# Designing a nanobody against 3-octaprenyl-4-hydroxybenzoate carboxy-lyase

Target, 3-octaprenyl-4-hydroxybenzoate carboxy-lyase from a Kiritimatiellaceae bacterium: MNLVLALTGASGSYVAKSIMKKSKWPITLIASKMGRMVYEQEVDNFSWLEENADQVWKDSDLSATVSSGSVPTVGMVVVPCSANTLGKVSHGIADSLVSRAVHCHLKERRKVVLCIREAPWSSITAKNASLFSEAGGIVMPVSPPYYMGKGRKPDEIKVSEMLDFYADHVLSLFGQEADQTWEDVRKWGNK

Starting nanobody, numbered sequentially along the chain: QVQLVESGGGSVQAGGSLRLSCAASGSTIDSYAMAWFRQAPGKGREGVAVIAFTTKYADAVKGRFTISQDNAKNTLYLQMNSLKPEDTAMYYCAAVRSYDSLRSLLLAESLDYWGQGTQVTVSS

Here is the predicted structure of the unmutated complex.
Amino acid sequence: MNLVLALTGASGSYVAKSIMKKSKWPITLIASKMGRMVYEQEVDNFSWLEENADQVWKDSDLSATVSSGSVPTVGMVVVPCSANTLGKVSHGIADSLVSRAVHCHLKERRKVVLCIREAPWSSITAKNASLFSEAGGIVMPVSPPYYMGKGRKPDEIKVSEMLDFYADHVLSLFGQEADQTWEDVRKWGNK
Amino acid sequence: QVQLVESGGGSVQAGGSLRLSCAASGSTIDSYAMAWFRQAPGKGREGVAVIAFTTKYADAVKGRFTISQDNAKNTLYLQMNSLKPEDTAMYYCAAVRSYDSLRSLLLAESLDYWGQGTQVTVSS
Repeated sequence: MNLVLALTGASGSYVAKSIMKKSKWPITLIASKMGRMVYEQEVDNFSWLEENADQVWKDSDLSATVSSGSVPTVGMVVVPCSANTLGKVSHGIADSLVSRAVHCHLKERRKVVLCIREAPWSSITAKNASLFSEAGGIVMPVSPPYYMGKGRKPDEIKVSEMLDFYADHVLSLFGQEADQTWEDVRKWGNK
Repeated sequence: QVQLVESGGGSVQAGGSLRLSCAASGSTIDSYAMAWFRQAPGKGREGVAVIAFTTKYADAVKGRFTISQDNAKNTLYLQMNSLKPEDTAMYYCAAVRSYDSLRSLLLAESLDYWGQGTQVTVSS
């Protein structure tokens, strides 16, 4: 069974790369045009995700089988999740493949995690997050805890280390054992 | 179902240029991964260029050919520059909705929808 990994147009795209590297499950990748563009701004060439995924769909393909309840999945992660996407899925608007797949996961009572980076929150965003949580989804702000630094000063900690720690936590929500040592995170650094 | 119709083929001398077009109907190509393939006489279909989120080219055409698409016109293009006699082939437009990797799109078995082809002939 595949883990569904979806990118929307928001900051925090490195987490998607980290999840792709760390996931024990095959990945079904869904991306919007804006999700690709933001990833390329923040991380690297999107071809890396395209080549490392096990199945790829464009967000514009509304007939994709990944939005079908008869196709089993490990669950779904939307990272980064835009405030717009949160608003749509909290109110049952299913006008894209990502939003249809989120809806499918909710109705099948499968785990779905929305990784929201945007700050500050309006009261609208807060109400949408509450509504999505009540519907059985998980809203998980991209805010890794500072204690992951284990006594280091802020200027000694790479942002990628904090985001890798966050990605481990995301995967643990689906039952993957966390791989949270600094040695392991350090080994993932780009050459 | 998407229907694909190629055009823009013809005869050209070595060093020349051609622009192939693939008009799509029945569905928007925005939701597909798109590719150009070619088949020389007595050979199998070989991948030339693919476009999905990013692009990939066969080594034989890299730097000479450019794949692009215009979603508003629902049309795929192949700009072919510095043409060589070995580029002589029937060129096909192809599409698929999901794929395993960008590299796999250069393999004919990975594509589901095909046009009828347009002939390109490059003379020395």

All structures and outcomes here are computed rather than measured, and real binding may differ.

## Round 1. What does L102R do in the binder's CDR3?

Prediction: The change destabilizes the complex. Leu102 grazes the target's Glu50 and Glu51, but arginine finds no lasting partner despite its complementary charge. Binder Asp30 and Thr54 also each lose an interaction. The starting design remains the parent sequence.

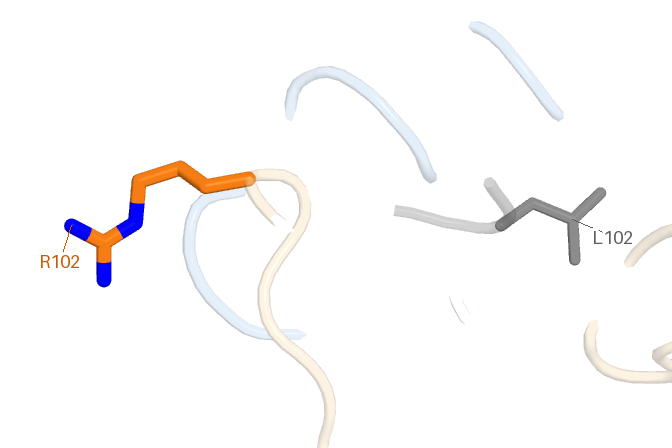
L102R, with the old binder overlaid on the new pose, the old side chain gray, the new one orange, and no target residue (otherwise blue) near enough to draw. Throughout, dashed lines are the polar contacts of just the one model drawn; a bond that most other predictions lack is treated as absent in the text.

## Round 2. How does reversing a CDR3 charge with D100R fare?

Prediction: D100R is expected to stabilize the complex and enters the parent sequence. Both side chains only brush the target around Glu50, Ala53 and Asp54, and no salt bridge forms. The gain may come from removing a negative charge beside two target acids.

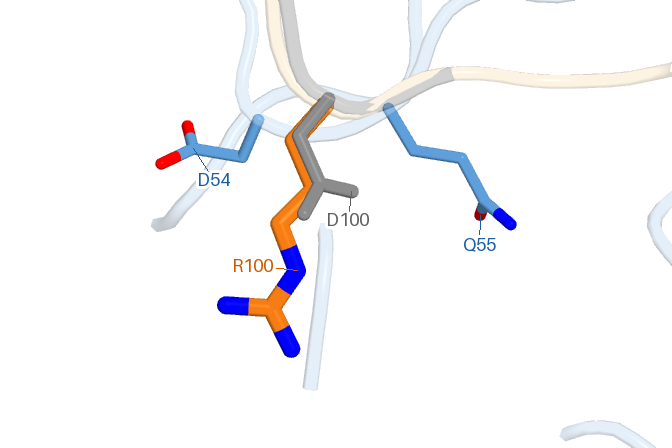
D100R beside target Asp54 and Gln55.

## Round 3. What if R100A trims that side chain?

Prediction: Stability is about the same, so Arg100 stays. Alanine lightly touches the same target residues, suggesting that losing the aspartate matters more than gaining a positive charge.

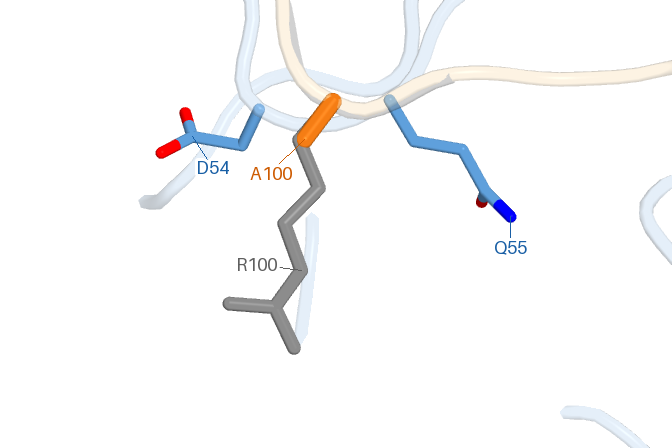
R100A beside target Asp54 and Gln55.

## Round 4. What happens with T54I in CDR2 and L102W in CDR3?

Prediction: The pair strongly destabilizes the complex and is dropped. Binder Thr54 rests against target Phe46 and Ser47 and hydrogen-bonds to Glu50. Isoleucine, lacking a hydroxyl, keeps only Ser47. Trp102 bonds to target Glu51 but loses leucine's backbone bond to Glu50, and binder Lys56 loses its salt bridge to Glu51. Neither change can be blamed alone.

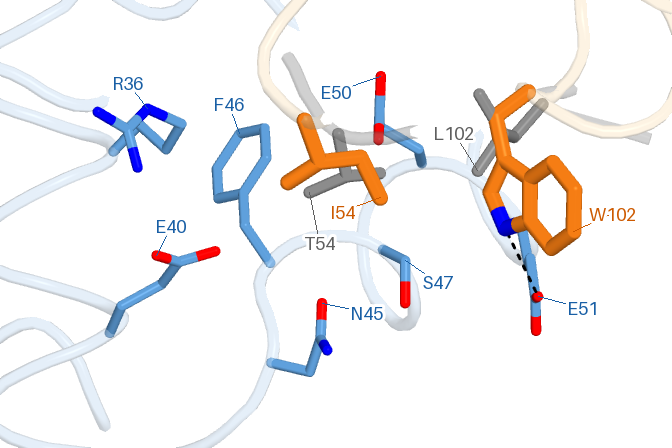
T54I and L102W among target Arg36, Phe46, Ser47, Glu50 and Glu51.

## Round 5. What about T54K on its own?

Prediction: A less stable complex is expected, and Thr54 is retained. Lysine gains a salt bridge to target Glu40 but approaches the like-charged Arg36 and gives up the hydrogen bonds to Glu50. Binder Lys56 again loses its bridge. Threonine's short, polar side chain seems the better fit.

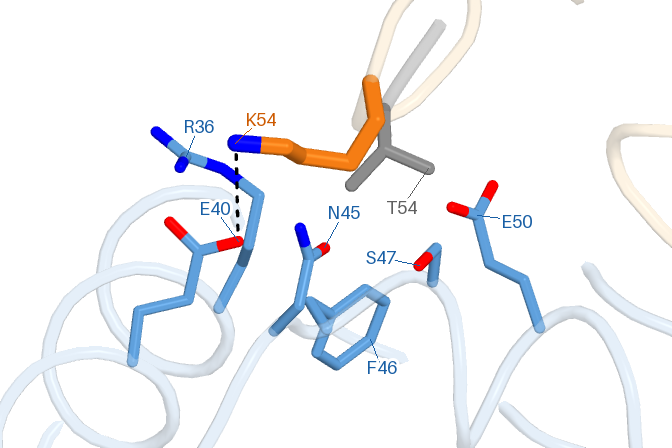
T54K near target Arg36, Glu40, Ser47 and Glu50.

## Round 6. What follows from adding a hydroxyl in CDR2 with F53Y?

Prediction: F53Y greatly stabilizes the complex and is carried forward. Binder Phe53 already nestles among target Ala31, Arg36, Phe46, Glu50, Val56 and Lys58. Tyrosine keeps those contacts and adds hydrogen bonds to the target backbone at Ala31, Trp57 and Asp59, probably satisfying polar groups that phenylalanine cannot. In CDR1, binder Asp30 switches its salt bridge from target Lys33 to Lys58.

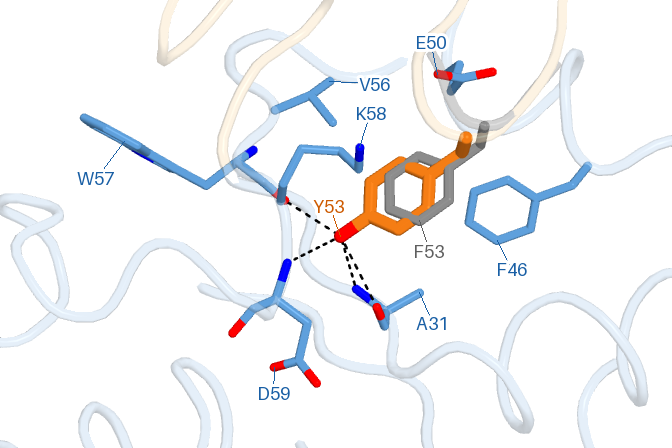
F53Y among target Ala31, Phe46, Glu50, Val56, Trp57, Lys58 and Asp59.

## Round 7. Does S101N in CDR3 make a difference?

Prediction: The complex is about as stable as before, and the parent sequence keeps serine. Both small polar side chains lie against target Glu51, so little changes locally.

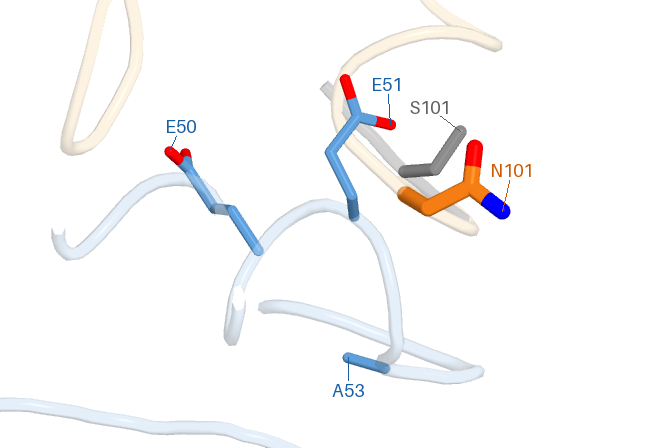
S101N near target Glu50, Glu51 and Ala53.

## Round 8. How do Y99S and R100E act together in CDR3?

Prediction: They sharply destabilize the complex, and neither is kept. Ser99 preserves the backbone pairing with target Val56 but loses tyrosine's packing there and its hydrogen bond to Glu50. Glu100 returns an acid to the vicinity of target Asp54, while binder Ser101 and Arg103 lose contacts with Glu51. Lost packing and charge repulsion may both contribute.

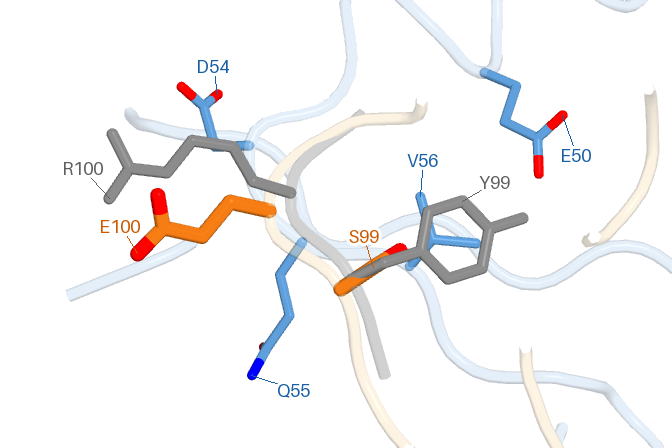
Y99S and R100E near target Glu50, Asp54, Gln55 and Val56.

## Round 9. How does an aromatic ring fare with R100Y?

Prediction: R100Y is expected to destabilize the complex, so arginine remains. Tyrosine settles against target Asp54, which arginine only skims. The contacts do not explain the loss.

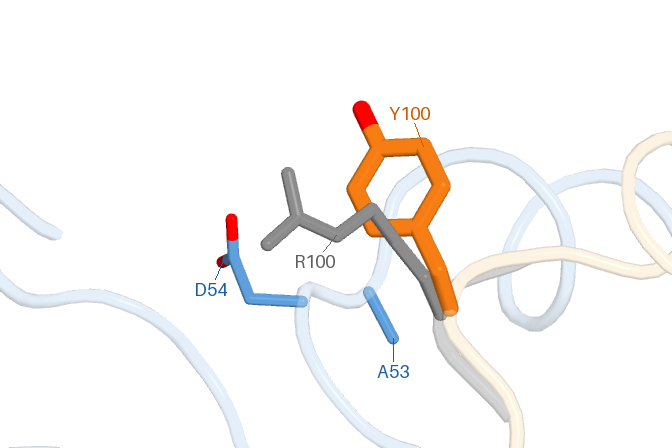
R100Y beside target Ala53 and Asp54.

## Round 10. What comes of S31I in CDR1 with Y53H in CDR2?

Prediction: The pair appears to destabilize the complex severely and is discarded, though the variant cannot be placed reliably on the target. In the parent sequence, Ser31 hydrogen-bonds to target Ser60 and Tyr53 bonds to the target backbone. Both hydroxyls are removed, but the new contacts are unknown.

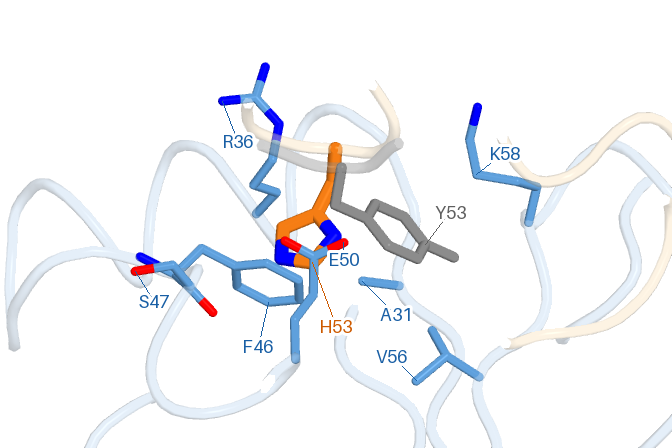
Y53H, with the variant overlaid on the earlier pose, near target Ala31, Arg36, Phe46, Glu50, Val56 and Lys58.

## Round 11. And if Y53H is paired with S31Y?

Prediction: This pair also greatly destabilizes the complex, leaving the parent sequence unchanged. Binder Tyr31 leans on target Ser60 and Asp61 without serine's hydrogen bonds. The smaller His53 still bonds to the target's Trp57 backbone but loses the bonds to Ala31 and Asp59 and the packing on Arg36 and Val56. Histidine is a plausible culprit in both rounds, but it is never tested alone.

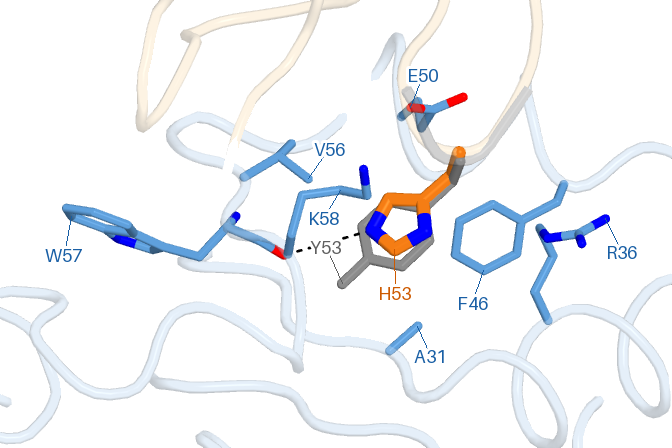
Y53H among target Ala31, Arg36, Phe46, Glu50, Val56, Trp57 and Lys58.

## Round 12. What does a longer side chain do in CDR2 with A52Q?

Prediction: A large loss of stability is expected, so alanine stays. Ala52 scarcely meets target Glu50 and Lys58. Glutamine presses on Lys58, while binder Ser31 and Tyr32 lose backbone hydrogen bonds and Lys56 loses its salt bridge. The extra bulk probably nudges the loops out of place.

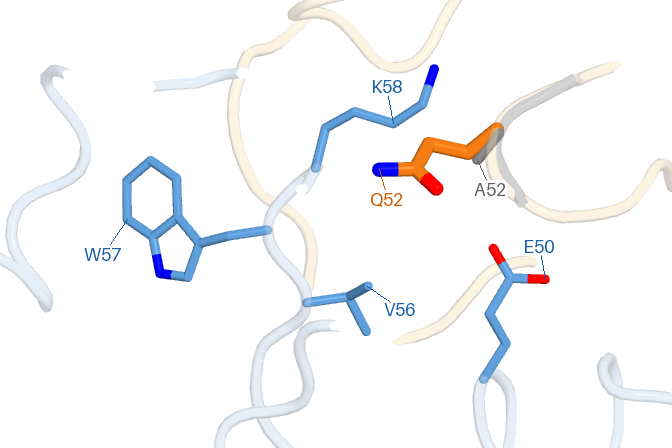
A52Q near target Glu50, Val56, Trp57 and Lys58.

## Round 13. What is the effect of S101H?

Prediction: Stability hardly moves, and the change is not adopted. Histidine keeps serine's contact with target Glu51 and adds hydrogen bonds to the backbone of target Glu51 and Ala53. These may merely replace bonds to water.

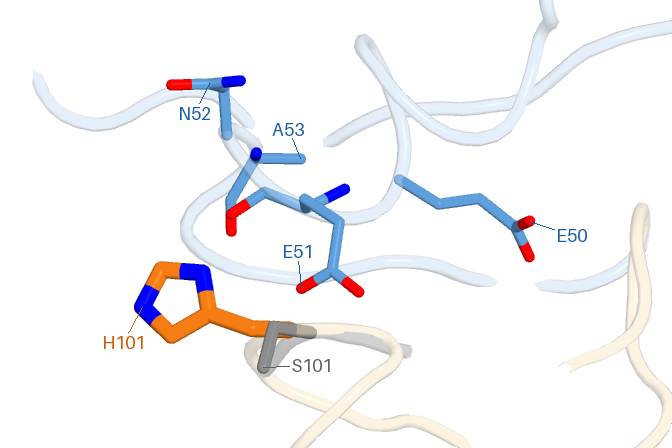
S101H near target Glu50, Glu51, Asn52 and Ala53.

## Round 14. What if L102T puts a small polar residue in CDR3?

Prediction: L102T neither stabilizes nor destabilizes the complex appreciably, and leucine is kept. Threonine still lies against target Glu50, although it and binder Arg103 lose contacts with Glu51. Binder Tyr99 gains packing on Glu50, which may compensate.

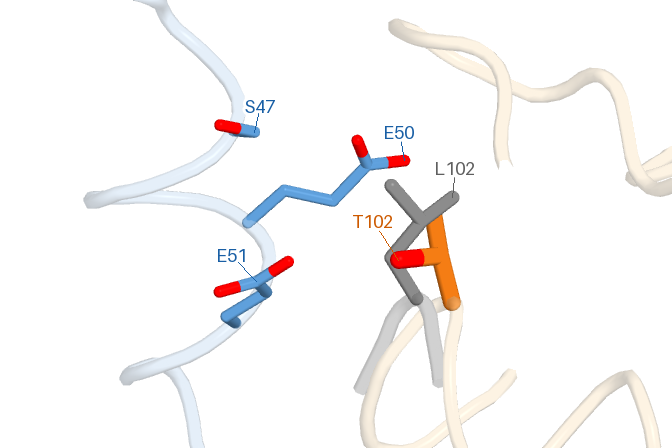
L102T near target Ser47, Glu50 and Glu51.

## Round 15. How does A52G combine with S101N?

Prediction: Together they stabilize the complex, and both are kept. Binder Gly52 gains a backbone hydrogen bond to target Lys58, while Asn101 lies against Glu51 as serine does. Binder Arg100 adds a backbone pairing with target Gln55, though Asp30 loses its salt bridge. Since S101N alone is neutral on the same parent sequence, glycine probably drives the gain by allowing a closer approach.

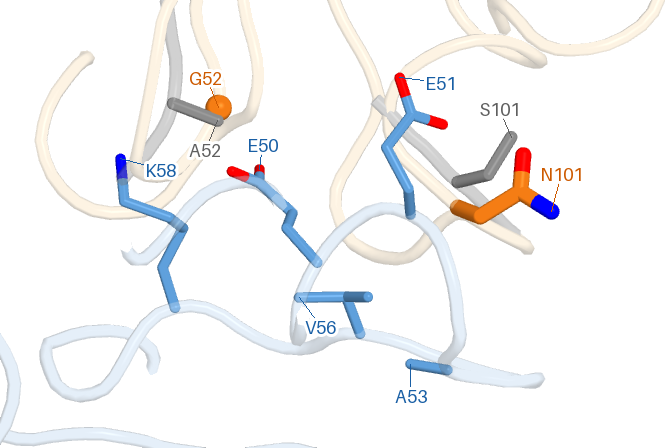
A52G and S101N near target Glu50, Glu51, Ala53, Val56 and Lys58.

## Which design comes out best?

The round 15 design carries A52G, F53Y, D100R and S101N. It is predicted, with a confidently modelled interface, to form a far more stable complex than the starting nanobody.

Final sequence: QVQLVESGGGSVQAGGSLRLSCAASGSTIDSYAMAWFRQAPGKGREGVAVIGYTTKYADAVKGRFTISQDNAKNTLYLQMNSLKPEDTAMYYCAAVRSYRNLRSLLLAESLDYWGQGTQVTVSS

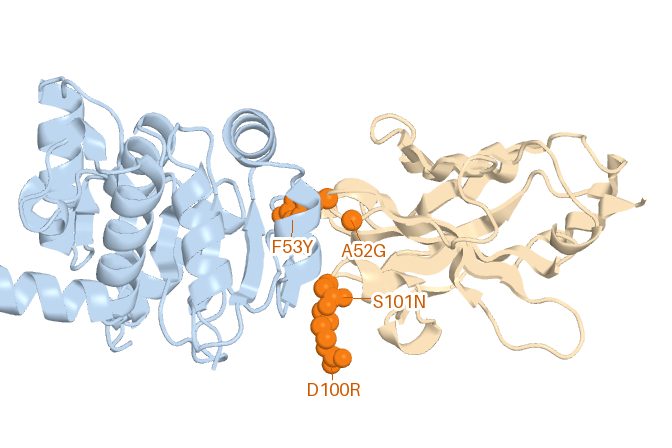
The final complex, with the target pale blue, the binder pale orange and side chains that differ from the start as orange spheres.

## What does this target want from a binder?

The predictions favor a CDR2 anchored by Tyr53, whose ring packs among target Arg36, Phe46 and Val56 while its hydroxyl reaches the target backbone. Beside it, they favor a tiny residue at 52, ideally glycine, and Thr54 bonded to target Glu50.

In the modelled CDR3, Tyr99 engages target Glu50 and Val56, and Arg97 pairs with Asp61. Binder Arg103 and Lys56 supply positive charge to target Glu51. In CDR1, residues 30 to 32 hydrogen-bond around target Lys58 and Ser60. Binder position 100 accepts arginine or alanine, 101 serine, asparagine or histidine, and 102 leucine or threonine.

The predictions disfavor bulk at binder position 52, lysine at 54, aspartate or tyrosine at 100, and arginine at 102. Replacing Ser31, Tyr53 or Tyr99 also looks risky, though that evidence comes only from paired changes.